Q: The target is the Antitoxin SocA-like Panacea domain-containing protein from Eubacteriales.

Target sequence: MNSSMDIAKYVVDYCTRCGKPITNLQLQKILYYVQLNFIRVFAELAFPENIQAWQYGPVVPNVYEWFSSYGPTKICNLYENVTNMFSAEEEKLIKRVINACTSITPWELVEKSHRPGSPWSKVYNGTKVDIPIEYIREYACAK

Starting minibinder: SEEVISLLKEAYRLALDNDIKVFFSEAIELVKKFDEEALKKIKKILEKFVEFLRKSIKAGPKNEDDKKELELFEELKKVMVKNIKILRANQ

Co-folded model of the target and the binder:
Amino acid sequence: MNSSMDIAKYVVDYCTRCGKPITNLQLQKILYYVQLNFIRVFAELAFPENIQAWQYGPVVPNVYEWFSSYGPTKICNLYENVTNMFSAEEEKLIKRVINACTSITPWELVEKSHRPGSPWSKVYNGTKVDIPIEYIREYACAK
Amino acid sequence: SEEVISLLKEAYRLALDNDIKVFFSEAIELVKKFDEEALKKIKKILEKFVEFLRKSIKAGPKNEDDKKELELFEELKKVMVKNIKILRANQ
């Protein structure tokens, strides 16, 4: 099982190489949807770290803080050894999530994460709170 | 127009929250096309921010930055409505 930072580095590297770097806000949503899709497709977590509900959707706090020096700007960075961290099936799924998330605006990503019945909507109370993993698992497996 | 872009840049500069700055950065890019659909998307975003700020101000601690942001977002919203009407009239 990779860390959330390992996945974040893969995502940043991939987006940079594709000439479409992303912001920290987009990165957090991508990590959230990677977790949902790993549970749905592989019945396994992509990463062990908690996801919190923040005002503008789900966030992985340690990753958010690590990239905080970029502020609102796009993260242009390349990383070594990111290609060997995942199986071919895992990498294909991550790329599919990245492409889906980057095909819409960051605002649309936030709105999707806020939809009624979402894990975020069940816990957000105006403060930053953990999203129980059970809510994420339930949502990932729902039809 | 230059009025919309200037106000969006001012909103970007004044916003303290990096996630809000991302939205204004995207809005500046979107409005370069300067069509009715772009202005409607920005207006919808502003309505959500206004709603959140009004709740925050009503619920609790004094935050002068929230009041300044609310005033700016309300002005931006009015400017969006004005420019949507202008674009429709030119069709």

A: Every binding verdict here is a prediction drawn from a modelled interface, and the structures too are computed rather than measured.

Q: The first round changes the binder's helix 2 with E26V. Would you expect that to destabilise the complex?

A: The starting design has no reliable placement on the target, so E26 has no known partners. Yes, the complex is likely destabilised. The valine variant cannot be placed either, so contacts offer no explanation.

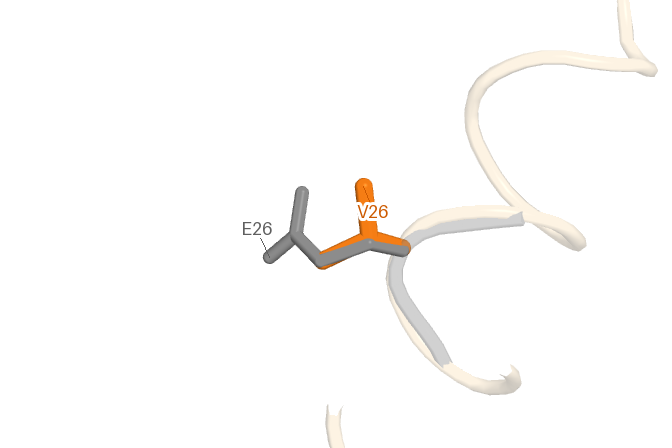
E26V, with no target residue near enough to draw; close-ups show the old side chain in gray, the new in orange and target residues in blue. Dashes in these pictures mark polar contacts in a single prediction; a bond that most other predictions lack is treated as absent in the text.

Q: How should K48E, a charge reversal in helix 3, rank against the starting design?

A: Below it in predicted binding. With neither version docked convincingly, the cause is unclear.

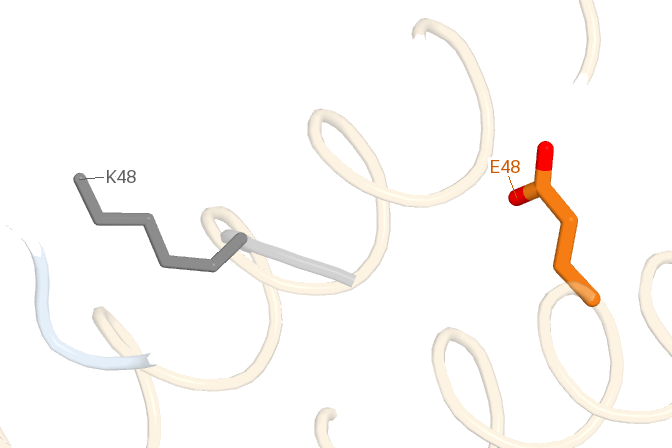
K48E, with no target residue within drawing range.

Q: If F49W were made, also in helix 3, would you call the result a stronger or weaker binder?

A: Weaker, by prediction. The aromatic side chain grows, but there is still no trustworthy interface to interpret.

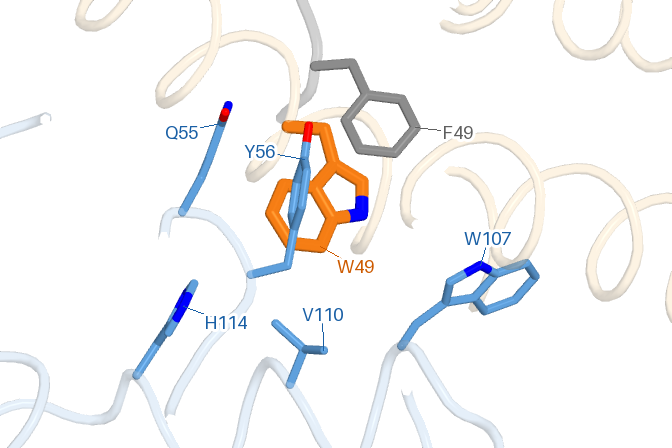
F49W with target Q55, Y56, W107, V110 and H114.

Q: Any binding penalty from I20M in helix 2?

A: None is predicted, and no bonus either. One hydrophobic side chain replaces another, and the placement stays uncertain. The starting design remains the template, the best design so far, on which each change is made.

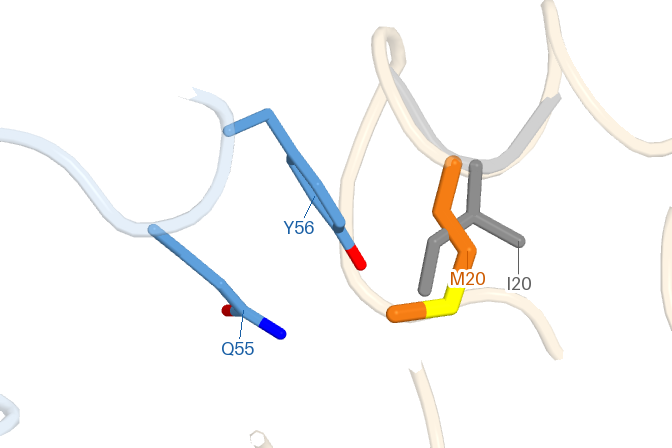
I20M with target Q55 and Y56.

Q: D66, in helix 4, has no known partners either. Does D66P leave the target bound more firmly?

A: Yes, far more firmly in the prediction, and this becomes the template. A credible pose appears, with the backbone of P66 hydrogen-bonding to target Q55. That bond needs no particular side chain, so the gain may owe as much to removing aspartate as to adding proline.

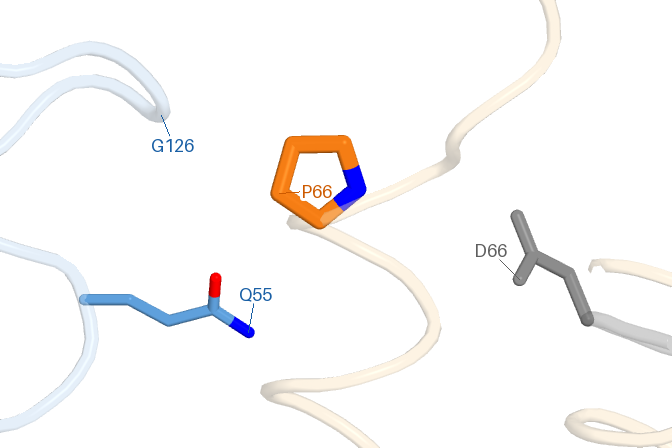
D66P with target Q55 and G126.

Q: In helix 2, the binder's I20 now rests on target Y56, and its E26 on target P106. Rank I20R+E26Q against the template.

A: The template is predicted to bind far more strongly. The variant sits differently, with R20 making no lasting contact and Q26 lying against target S69. Trading a hydrophobic partner of the tyrosine for a charged one may be responsible, but the two changes cannot be separated.

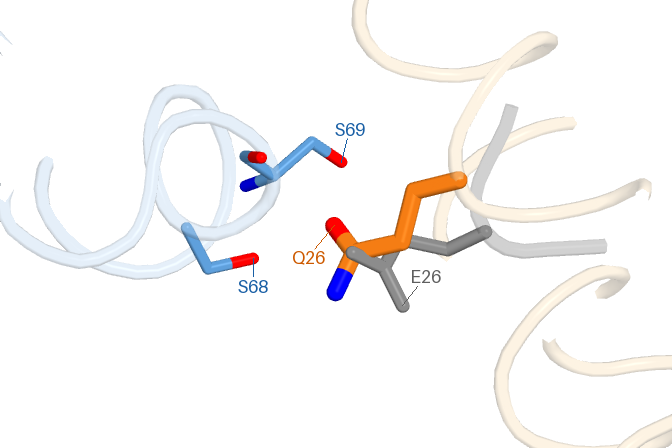
E26Q with target S68 and S69.

Q: F23 in helix 2 packs against target L25, Y56, P106, W107 and V110, and its backbone hydrogen-bonds to W107. M80 in helix 4 also touches that tryptophan. Would you expect F23V+M80Y to destabilise the complex?

A: Yes, it is likely destabilised by a wide margin. V23 keeps only the packing and backbone bond with W107. Y80 still meets W107, but binder I84 loses target W107 and E108. Valine may be too short to fill the hydrophobic site, and tyrosine may crowd its helix neighbour.

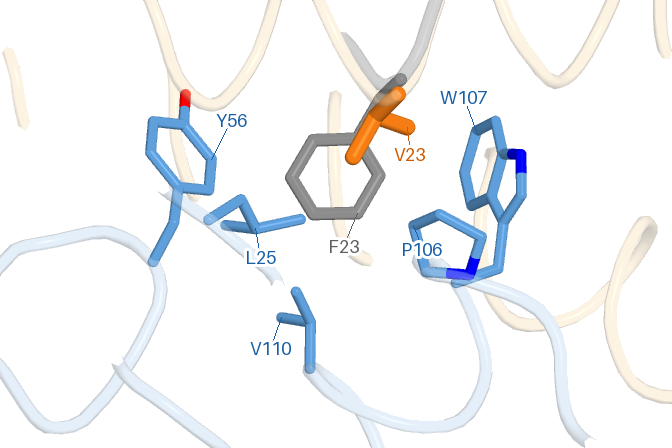
F23V with target L25, Y56, P106, W107 and V110.

Q: K21 in helix 2 leans on target P72, while E69 in helix 4 hydrogen-bonds to target Q55 and Y56. Where should K21W+E69T rank?

A: Far below the template in predicted binding. W21 keeps the proline contact, but T69 only grazes the glutamate's two partners. Binder Y12 and D17 also come away from target P72 and Y56, respectively. Threonine is probably too short for those hydrogen bonds, though the bulky tryptophan may share the blame.

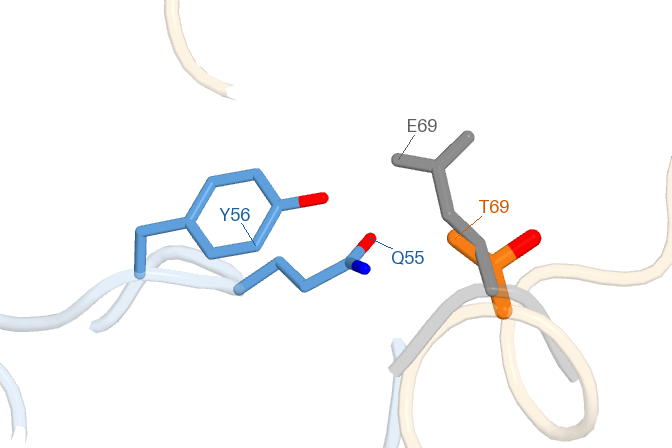
E69T with target Q55 and Y56.

Q: S6, in helix 1, has no steady contact with the target. Would S6A make a stronger or weaker binder?

A: Much weaker, as modelled, and the pose is no longer dependable. The contacts do not explain so large an effect from removing one hydroxyl.

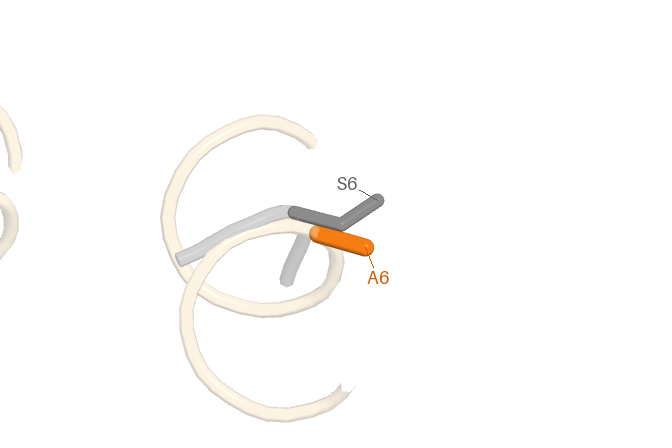
S6A, with no target residue close enough to show.

Q: A27 in helix 2 sits against target W107. Any binding penalty from A27E?

A: Yes, a penalty is predicted. E27 still touches W107, but binder F23 loses its backbone bond to that residue, D17 leaves target Y56, and V22 leaves target L25. A larger, charged side chain beside the tryptophan probably keeps helix 2 from seating closely.

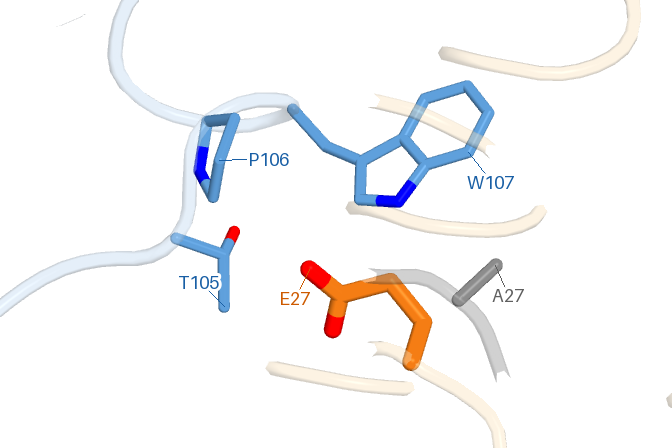
A27E with target T105, P106 and W107.

Q: Binder F23 has its five hydrophobic and aromatic partners, and K77 in helix 4 lies against target W107 and E111. Does F23W+K77E hold the target more firmly?

A: No, the predicted hold is far looser. W23 retains only its packing and backbone bond with W107. E77 keeps both partners and adds a hydrogen bond to the E111 backbone, yet binder Y12 loses target P72 and binder E74 loses its bond to target H114. Tryptophan may be too large for the site, and a new acid beside E111 may be unwelcome.

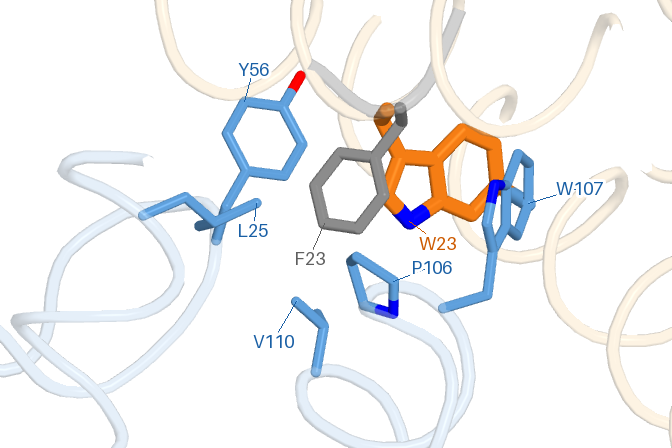
F23W with target L25, Y56, P106, W107 and V110.

Q: D17, in a binder loop, contacts target Y56, and L76 in helix 4 contacts target W107. Which binds more strongly, D17K+L76D or the template?

A: The template, by a large predicted margin. The variant has no credible pose. Putting a carboxylate where leucine met an aromatic ring is plausibly costly, but the charge reversal at 17 could matter too.

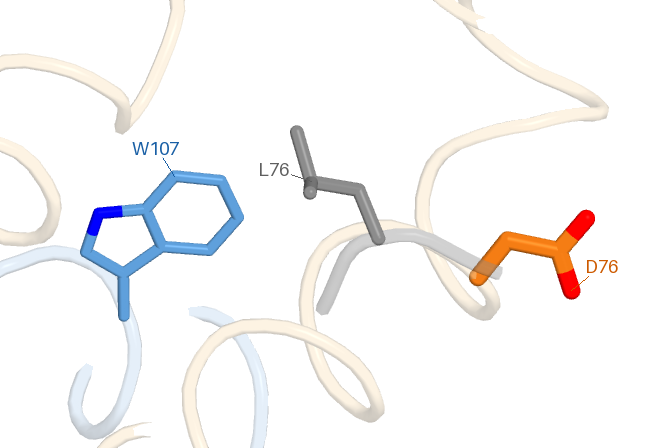
L76D with target W107.

Q: Y12 in helix 1 packs against target P72. Would you expect Y12V to destabilise the complex?

A: No, stability likely stays about the same, and the template is kept. V12 has no lasting target contact, which suggests that the ring's contact with the proline is dispensable.

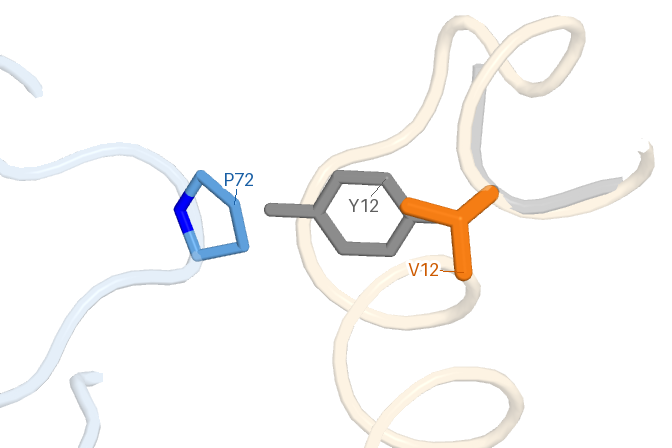
Y12V with target P72.

Q: Binder F23 fills the site around target W107, and binder E74 in helix 4 hydrogen-bonds to target H114. How should F23M+E74D rank?

A: Above the template in predicted binding, so both changes carry forward. M23 gives up Y56 but keeps target L25, P106, W107 and V110, along with the backbone bond. D74 only brushes H114, binder V22 leaves target L25, and P66 loses its bond to target Q55.

Flexible methionine may fit the site more comfortably than a rigid ring, and it keeps partners that valine and tryptophan lost. Still, the contacts show mostly losses, and neither change can be credited alone.

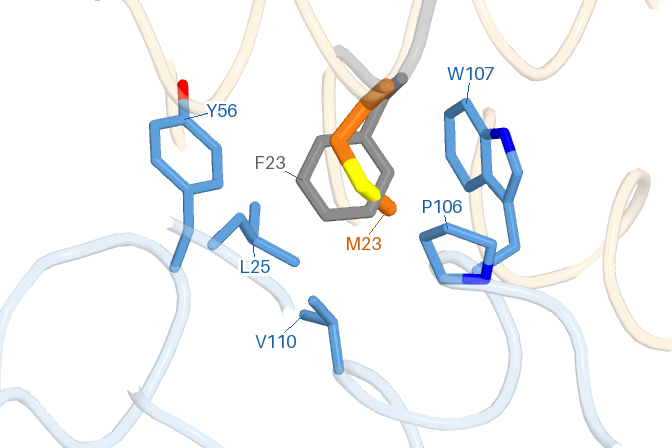
F23M with target L25, Y56, P106, W107 and V110.

Q: In helix 4, D74 skims target H114 and V81 packs on target W107 and E111. Would D74E+V81E be stronger or weaker?

A: Weaker, the prediction says. Restoring glutamate at 74 does not restore the hydrogen bond. E81 loses W107 and puts its negative charge next to E111, a likely source of repulsion. Binder D17 and I84 also lose target Y56 and T105, respectively. Binder K85 no longer sits near the like charge of target R115, but that apparently does not compensate.

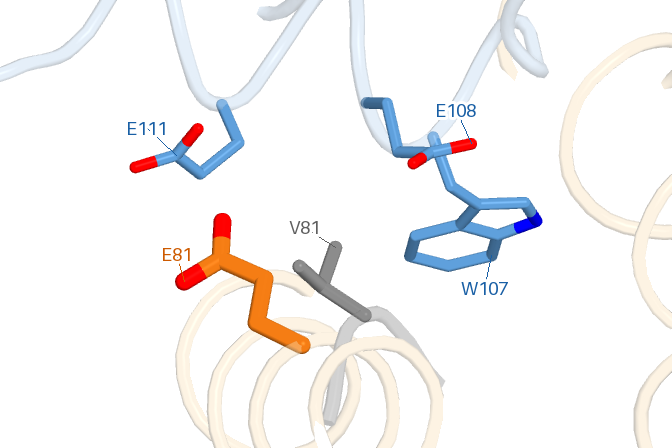
V81E with target W107, E108 and E111.

Q: Binder Y12 touches target P72, and R88 in helix 4 forms a salt bridge with target E108. Any binding penalty from Y12F+R88I?

A: Yes, a heavy one is predicted, and the placement becomes unreliable. Isoleucine cannot form the salt bridge. Since position 12 tolerated valine in the previous template, R88I is the likelier cause, though it is not tested alone.

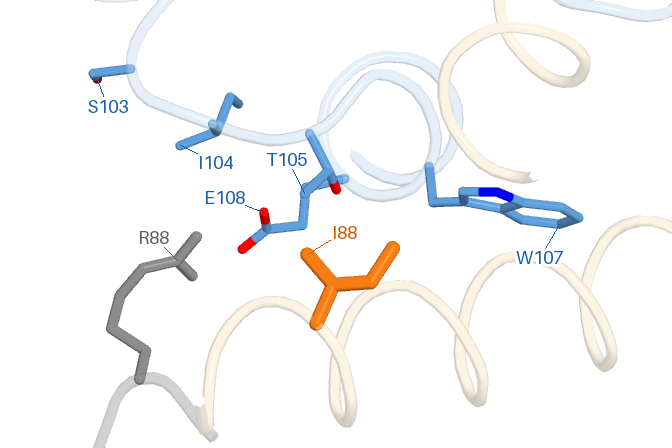
R88I with target S103, I104, T105, W107 and E108.

Q: Binder P66 now only grazes target Q55 and G126. Does P66G leave the target bound more firmly?

A: No, about as firmly in the model, so proline stays. G66 just brushes Q55. That flexible glycine serves as well as rigid proline suggests the earlier gain came from losing the aspartate.

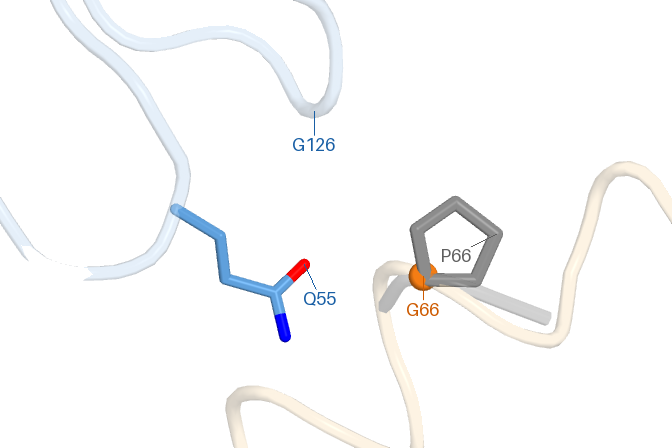
P66G with target Q55 and G126.

Q: Binder E69, in helix 4, hydrogen-bonds to target Y56. Rank E69D against the template.

A: The template is predicted to bind far more strongly. D69 finds no steady partner, the binder shifts, and M23 loses target L25. The charge is unchanged and the side chain just one carbon shorter, so reach appears to be what matters, in keeping with the threonine variant.

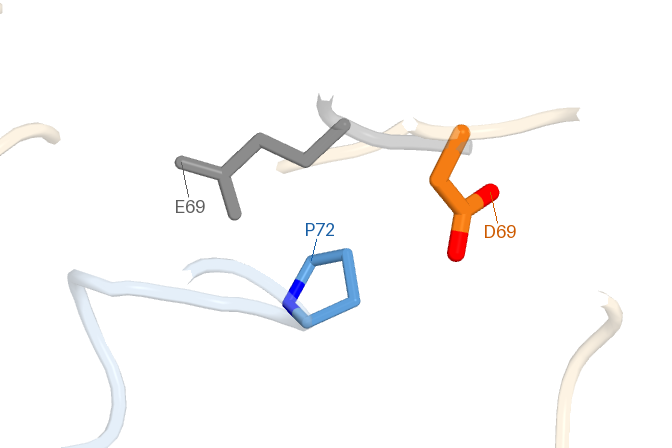
E69D with target P72.

Q: N18 in helix 2 rests on target G71. Would you expect N18S to destabilise the complex?

A: No, stability is likely much the same, and the template stands. S18 touches both G71 and P72 of the target, so either small polar residue seems to suit this spot.

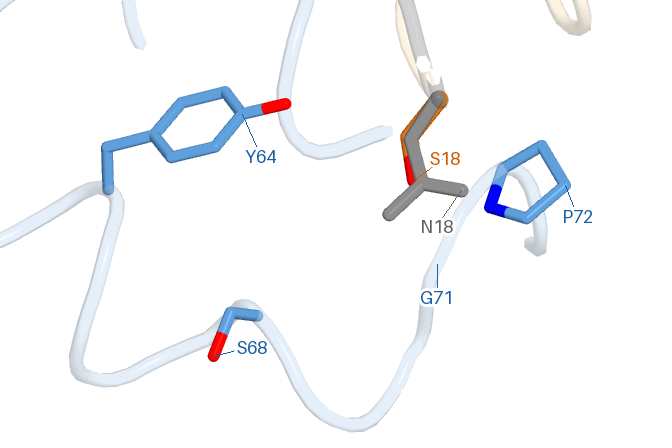
N18S with target Y64, S68, G71 and P72.

Q: Which design comes out best overall?

A: The one carrying F23M+D66P+E74D. It has a confidently modelled interface and is predicted to bind far better than the start.

Final sequence: SEEVISLLKEAYRLALDNDIKVMFSEAIELVKKFDEEALKKIKKILEKFVEFLRKSIKAGPKNEDPKKELELFDELKKVMVKNIKILRANQ

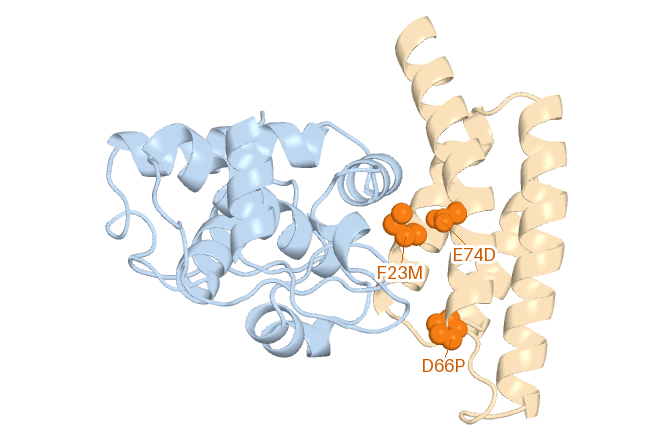
The whole final complex, with the target pale blue, the binder pale orange and side chains that differ from the start as orange spheres.

Q: What does this target want from a binder?

A: The predictions favor hydrophobic cover of target W107 from binder helices 2 and 4. Methionine at binder position 23 also reaches target L25, P106 and V110 while its backbone bonds to W107. A small alanine at 27, with F73, L76, M80, V81 and I84, surrounds the tryptophan, and binder I20 and F73 pack on target Y56.

Around that core, they favor a full-length glutamate at binder position 69 to reach target Y56, and probably arginine at 88 to pair with target E108. In the final model, binder D19 and K77 add hydrogen bonds to target Y64 and H114, respectively. Position 66 does well with proline or glycine, while 12 and 18 allow some variation.

The predictions argue against aspartate at binder position 66, a shorter side chain at 69, glutamate at 27 and, for unexplained reasons, alanine at 6. More tentatively, since these come only in paired changes, they disfavor valine or tryptophan at 23 and acids at 76, 77 or 81, beside the target's W107 and E111.